Q: A methionine on one of the target's helices lies in the middle of this binding site. The target is an ABM domain-containing protein from Stappiaceae, and the binder is a 69-residue minibinder.

The target sequence is: MTEPCLELVVFKVKDADKARLARRAAQDTVSTYDGFLSWTAYEACEDKGLFADVVLWRDLNAAKAAADKVMKDPGFKAIMAEIDGLVTMSHYQADRTVTADAVAA

The starting binder is: SELEKMAKEMFKAVVAEAEKRGKTLSPEQESKEYEKFKEIFLEGVADGEPLEEMSSALFWATLFSLLSQ

The predicted pose of the binder on its target:
């Protein structure tokens, strides 16, 4: 079993309130795609209108197929129309996870 | 036609943005992706979609697809 593929997208939106609603519709749509595992939607703490999507896919090929499918999917029209800039979009494999069950020194 | 000229210029802009981010398409990939882009663009125009909104959405959707390849 391969490790999940992380998709990180950091982008700016025109109107944060409209983009938030549009993103939820896109999340509902993509949740039906083959290989989809999860989408955690983030908003920057100190930069209104700066969004980050952390999406997990079964593997890189599933993420690539999904990106192609999104081009034609009406469920993504509203969120794509709200994008005003792209900071980064890349795919990652996890290396190591450390959790906070350790006591502070 | 004017619509095809618009589609071509928009797609060139998407490819240029992808190239800035390190994604280079072979001529075969570029041709294939352009035909896909053009089909979606022309369908949206034929369906009467607001041009600015449709064009903006298609730009970003295509860019994400190219960066994922």
């Amino acid at each position: 079993m391969t490790e999940p593929c992380l998709e990180l997208v950091v982008f700016k939106v025109k109107d944060a309130d409209k983009a938030r609603l549009a993103r939820r519709a896109a999340q509902d749509t993509v949740s039906t795609y083959d290989g989809f595992l999860s989408w955690t939607a983030y908003e920057a703490c100190e930069d209104k209108g700066l969004f980050a999507d952390v999406v997990l896919w079964r593997d890189l090929n599933a993420a690539k197929a999904a990106a192609d499918k999104v081009m034609k999917d009406p469920g993504f029209k509203a969120i794509m129309a709200e994008i005003d800039g792209l900071v980064t979009m890349s795919h990652y494999q996890a290396d190591r996870t450390v959790t906070a069950d350790a006591v502070a020194a | 036609s004017e619509l095809e000229k618009m589609a071509k210029e928009m797609f060139k802009a998407v490819v240029a943005e992808a190239e800035k981010r390190g994604k280079t398409l072979s001529p075969e990939q570029e041709s294939k992706e352009y035909e896909k882009f053009k089909e979606i663009f022309l369908e949206g125009v034929a369906d009467g979609e607001p041009l600015e909104e449709m064009s903006s959405a298609l730009f970003w959707a295509t860019l994400f697809s190219l960066l994922s390849q």

How do they meet?

A: That methionine, Met71, is surrounded by side chains from the binder's second and third helices. The third helix also lays Trp60, Phe64 and Leu67 across a hydrophobic patch that includes the target's Ile83, Leu86 and Met89. All structures and outcomes here are computed predictions, not measurements. Each trial is compared with the parent, meaning the best design so far.

Q: What does I40K do in the second helix?

A: Predicted binding is weaker. The binder's Ile40 rests against the target's Met71 and Lys72, whereas lysine only grazes them, and the salt bridge from binder Lys36 to target Asp68 disappears. A positive side chain probably makes a poor neighbour for a methionine and another lysine.

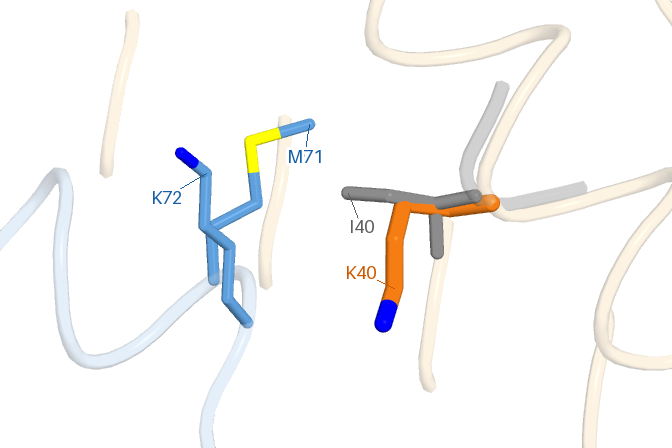
I40K is shown with the old side chain in gray, the new one in orange, and the target's Met71 and Lys72 in blue. Dashes in these pictures mark polar contacts in a single prediction; the text counts only contacts that most of the models share.

Q: And L67V, in the third helix?

A: It brings a predicted loss. Leucine lies against the target's Met89, which valine hardly reaches. Although the binder's Leu63 picks up contact with target Leu86, the shorter side chain seems to leave Met89 less well covered.

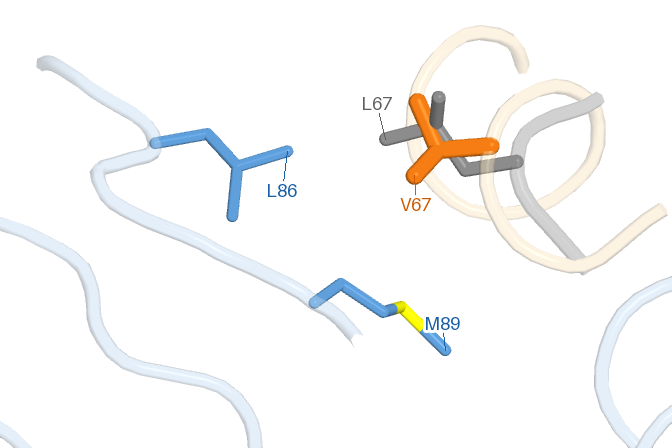
L67V appears beside the target's Leu86 and Met89.

Q: What about R21F+S65N, in the first and third helices?

A: The pair gives a predicted gain and becomes the parent. Phe21 gives up arginine's hydrogen bond to the backbone of target Leu86 but stays against that hydrophobic residue. Asn65 keeps serine's contact with target Met71 and adds hydrogen bonds to Asp68 and the backbone of Ala67. The binder's Trp60 also meets target Asp84, and its Glu33 no longer sits near the like-charged Asp68. Either change, or both, could be responsible.

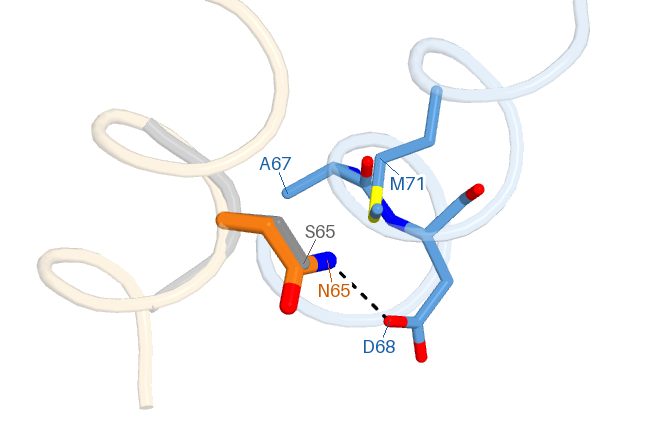
S65N is drawn with the target's Ala67, Asp68 and Met71.

Q: How does F64T+Q69E fare, toward the binder's C-terminus?

A: It is a poorer predicted binder. The Phe64 ring spans the target's Val9, Met80, Ile83, Leu86 and Met89, while the small, polar threonine retains only Met89. Binder residue 69 merely brushes target Lys64 in either form. Lost hydrophobic contact is a plausible cause, though the changes are not separated.

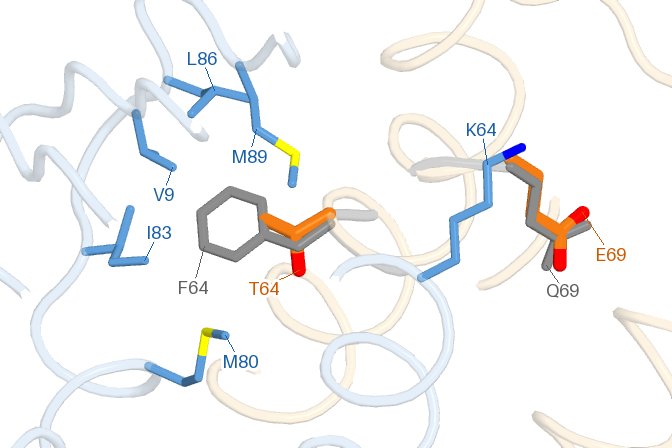
F64T+Q69E is shown with the target's Val9, Lys64, Met80, Ile83, Leu86 and Met89.

Q: What happens with P50D, in the loop before the third helix?

A: Predicted affinity is about the same, so the parent stays. Neither proline nor aspartate makes lasting contact with the target, which may explain why such different side chains are tolerated.

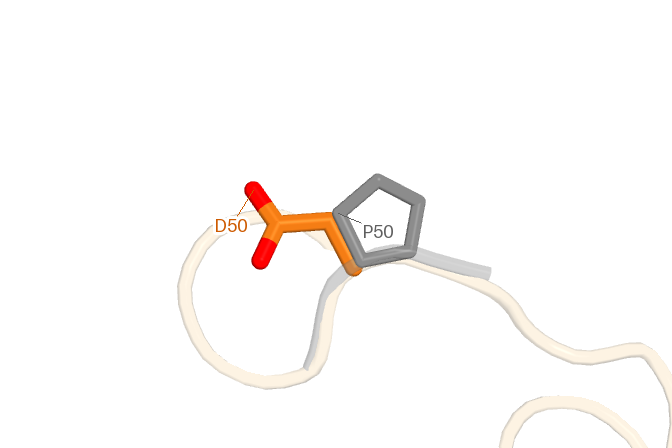
P50D is shown with no target residue near enough to draw.

Q: And F21W+E49M, in the first helix and that same loop?

A: The predicted loss is large. Trp21 reaches beyond target Leu86 to Val87 and Thr88, while Met49 still touches target Lys77 but cannot form glutamate's salt bridge. New hydrogen bonds appear elsewhere, yet the binder's Trp60, Phe64 and Leu67 lose contact with target Asp84, Val9 and Met89, respectively. The missing charge may matter, or the bulkier ring may unseat the third helix.

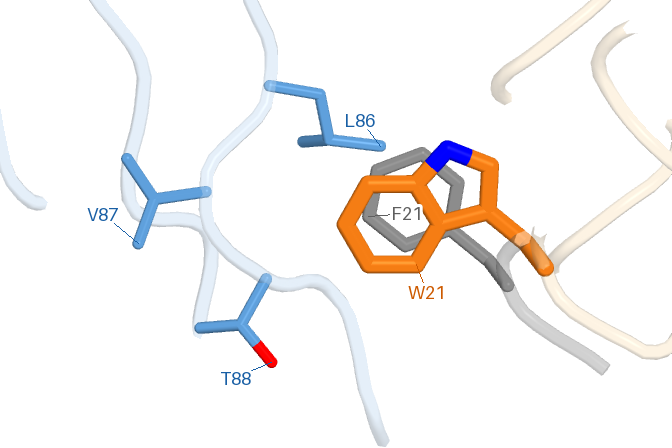
F21W appears with the target's Leu86, Val87 and Thr88.

Q: What comes of A57I+N65S, both in the third helix?

A: This is expected to be a weaker binder. Ile57 keeps alanine's contacts with target Met80 and Ala81 and adds Lys77. Ser65 still touches target Met71 and hydrogen bonds to Asp68, but lacks asparagine's bond to the Ala67 backbone. That missing bond or crowding from isoleucine could account for the result.

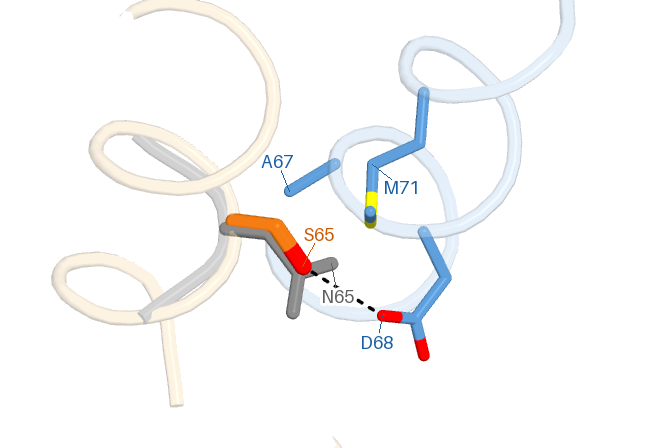
N65S is drawn beside the target's Ala67, Asp68 and Met71.

Q: What does S68E do at the end of that helix?

A: Predicted affinity is lower. Serine only skims the target, whereas glutamate presses against its Ala67 and Met89 and hydrogen bonds to His91. It also brings a negative charge close to target Glu7, and that repulsion probably outweighs the added contact.

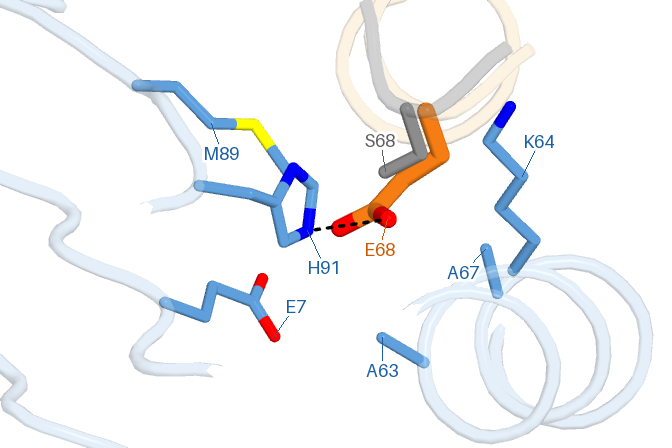
S68E is shown among target residues including Glu7, Ala67, Met89 and His91.

Q: And G44A, in the second helix?

A: Predicted binding is essentially unchanged, and the change is not kept. Alanine generally favors a helix more than glycine does, but neither has a steady contact with the target here.

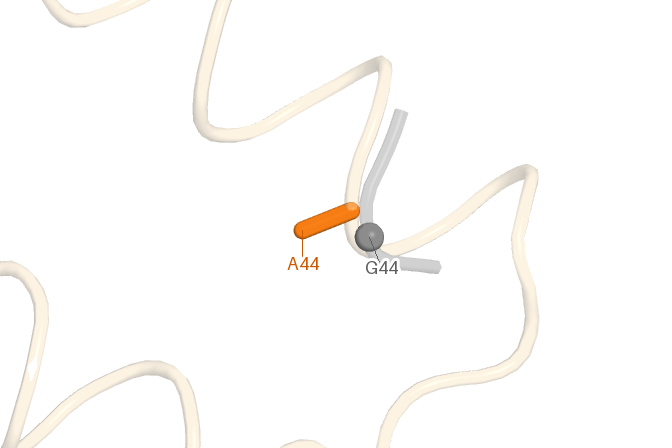
G44A is shown without target residues, as none lies close enough.

Q: How about S56D+F64V, along the third helix?

A: Predicted affinity stays level, and the parent is retained. Asp56 turns serine's glancing contact with target Lys14 into a salt bridge. Val64 keeps only target Met89 from the phenylalanine's patch, while the binder's Phe21, Ala57 and Trp60 gain contact with target Val87, Lys77 and Leu86, respectively. These additions may offset the lost ring, or valine may simply be tolerated.

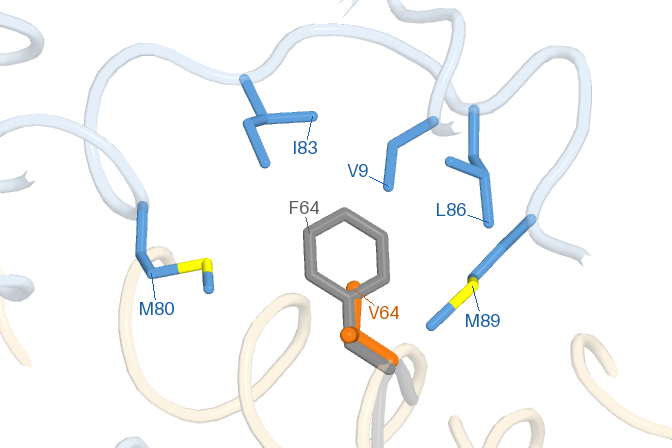
F64V appears with the target's Val9, Met80, Ile83, Leu86 and Met89.

Q: What follows from E33Q, in the second helix?

A: Predicted binding is stronger, and this becomes the parent, with R21F+S65N carried along. Glu33 has no steady target contact, and Gln33 only brushes Asp68 and Met71, so the effect looks indirect. The binder's Lys36 gains contact with target Met71 and a hydrogen bond to the Asp68 backbone, and its Glu39 forms a salt bridge with target Lys72. Although binder Asn65 loses its bond to target Ala67, removing a negative charge may let the second helix settle better beside Asp68.

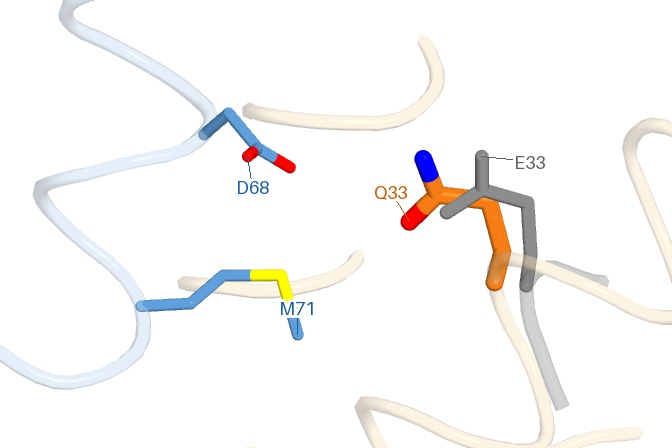
E33Q is drawn with the target's Asp68 and Met71.

Q: And F21A+S68D, in the first and third helices?

A: It is a far poorer predicted binder. Ala21 no longer reaches target Leu86. The new aspartate hydrogen bonds to target His91 but, like glutamate earlier, lies near Glu7. The binder's Lys36 and Asn65 also lose their hydrogen bonds to the backbone of the target's Asp68. Lost hydrophobic cover and charge repulsion may both contribute.

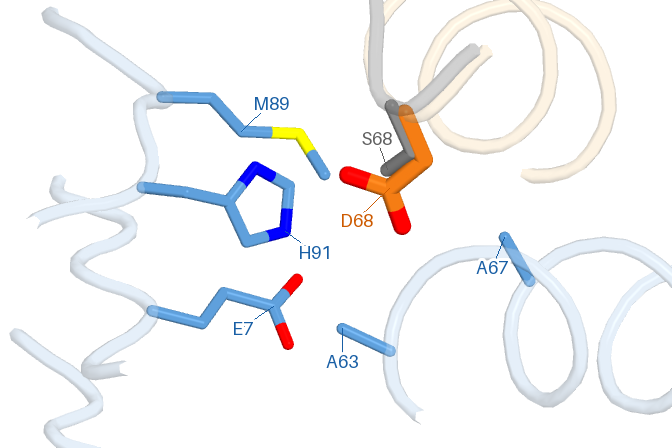
S68D is shown with the target's Glu7, Ala63, Ala67, Met89 and His91.

Q: What about L63P+F64K, side by side in the third helix?

A: Predicted affinity is far lower. In the parent, Leu63 grazes target Leu86 and Phe64 covers the hydrophobic patch. The variant cannot be placed reliably on the target, so its contacts are unknown. Proline tends to break helices and burying lysine's charge is costly, so either could disrupt the interface.

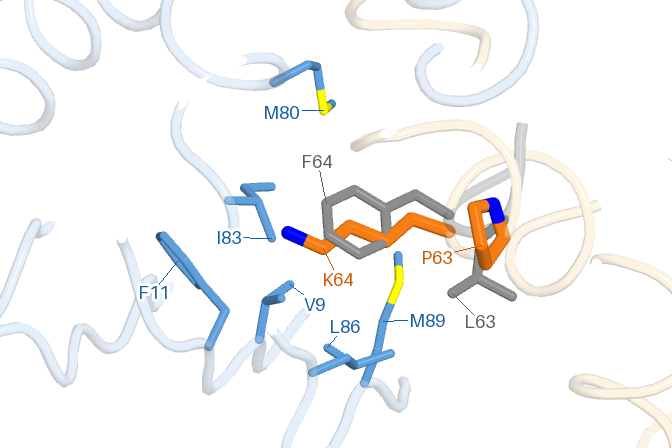
L63P+F64K is overlaid on the parent's pose, with the target's Val9, Phe11, Met80, Ile83, Leu86 and Met89.

Q: How does K36Q+F64I turn out, in the second and third helices?

A: There is no clear predicted gain or loss, so neither is kept. Gln36 stays against target Met71 but gives up the salt bridge and backbone hydrogen bond with Asp68. Ile64 holds target Met80, Leu86 and Met89 while losing Val9 and Ile83, and binder Trp60 gains contact with Leu86. In this combination, neither the salt bridge nor the aromatic ring seems essential.

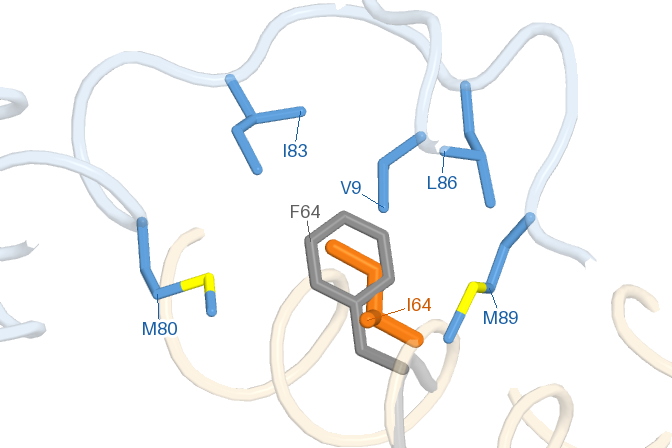
F64I is drawn among the target's Val9, Met80, Ile83, Leu86 and Met89.

Q: And S68A, back at the end of the third helix?

A: It is expected to bind about as well as the parent, which stays. Alanine, like serine, only skims the target's Lys64, Ala67, Met89 and His91. The hydroxyl appears dispensable, which suggests that the trouble with glutamate is its charge or size.

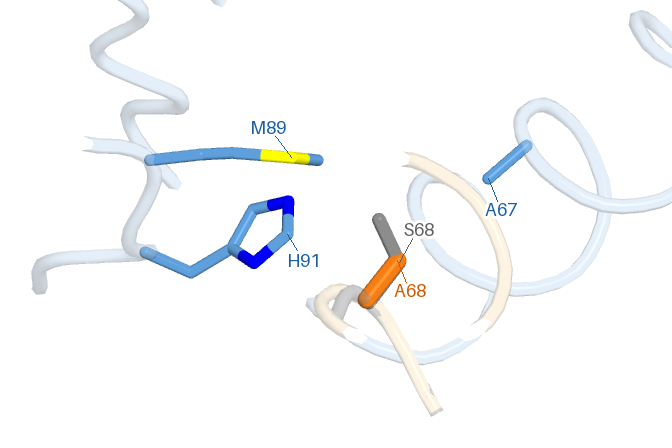
S68A appears beside the target's Ala67, Met89 and His91.

Q: What does L58Y do, earlier in that helix?

A: Predicted binding is much weaker. Leucine has only marginal contact with target Met71, and tyrosine has no steady target contact, so direct contacts do not explain the size of the effect. However, binder Lys36 loses its hold on target Met71 and the Asp68 backbone, and binder Glu39 loses its salt bridge to Lys72. The larger ring may disturb how the binder's helices fit together.

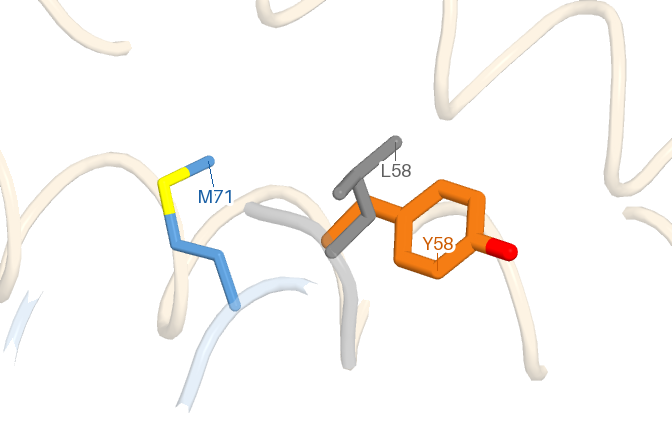
L58Y is shown with the target's Met71.

Q: What about F21H+N65Y, in the first and third helices?

A: The result is a predicted loss. His21 still meets target Leu86, though with a more polar ring. Tyr65 stays against target Ala67, Asp68 and Met71 but lacks asparagine's hydrogen bonds to the Asp68 side chain and backbone. The binder also loses Lys36's bond to that backbone and Glu39's salt bridge. The cost cannot be assigned to either change alone.

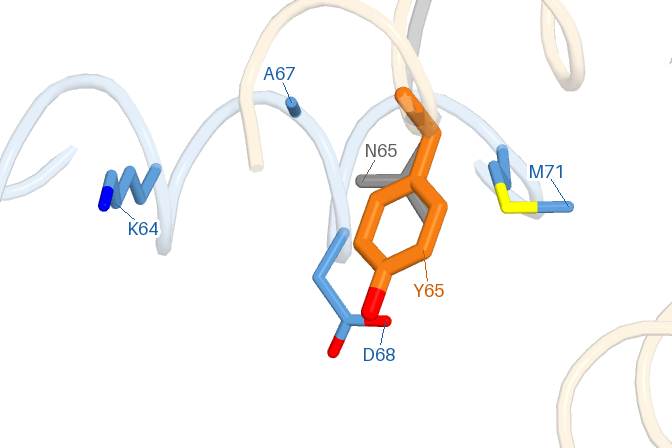
N65Y is drawn with the target's Lys64, Ala67, Asp68 and Met71.

Q: And S56L, in the third helix?

A: Predicted affinity hardly moves, and the parent stays. Leucine settles against target Ala81, which serine only brushes. Meanwhile binder Ala57 trades target Ala81 for Lys77, and binder Trp60 picks up target Met80, so contact seems mostly to be redistributed.

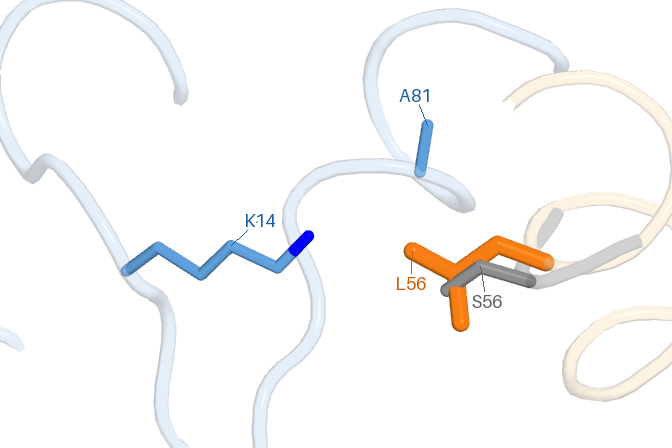
S56L appears with the target's Lys14 and Ala81.

Q: Which design is best overall?

A: The one carrying R21F+E33Q+S65N. It is expected to be a much stronger binder than the starting design, and its interface is predicted with confidence.

Its sequence is: SELEKMAKEMFKAVVAEAEKFGKTLSPEQESKQYEKFKEIFLEGVADGEPLEEMSSALFWATLFNLLSQ

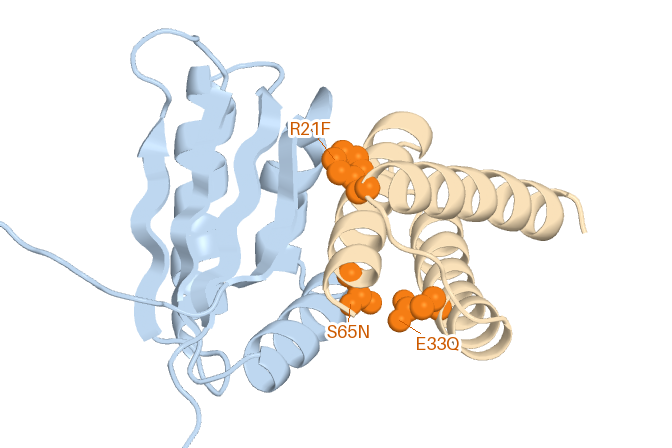
The final complex is shown with the target in pale blue, the binder in pale orange, and the side chains of R21F+E33Q+S65N as orange spheres.

Q: What does this target want from a binder?

A: The predictions favor a hydrophobic centre with well-matched polar edges. The binder's Ile40, Ala61 and Thr62 surround target Met71, and its Ala57 meets Met80 and Ala81. Binder Phe21, Trp60, Phe64 and Leu67 cover the strand from Ile83 to Met89, with Trp60 also hydrogen bonding to its backbone. Binder position 67 prefers leucine's reach to valine's. Position 64 appears to need a hydrophobic side chain, though not necessarily a ring, and phenylalanine seems to suit position 21, but both readings rest on paired changes.

Near the target's Asp68, the predictions favor neutral amides: glutamine over glutamate at binder position 33 and, again from paired changes, a hydrogen-bonding asparagine at 65. The binder's acidic Glu39 and Glu49 pair with target Lys72 and Lys77. Binder positions 44, 50 and 56 tolerate the replacements tried, and 68 accepts serine or alanine.

The binder features to avoid are lysine at 40, tyrosine at 58, and an acid at 68, beside the target's Glu7. Proline within the third helix and a polar or charged residue at 64 are probably best avoided too.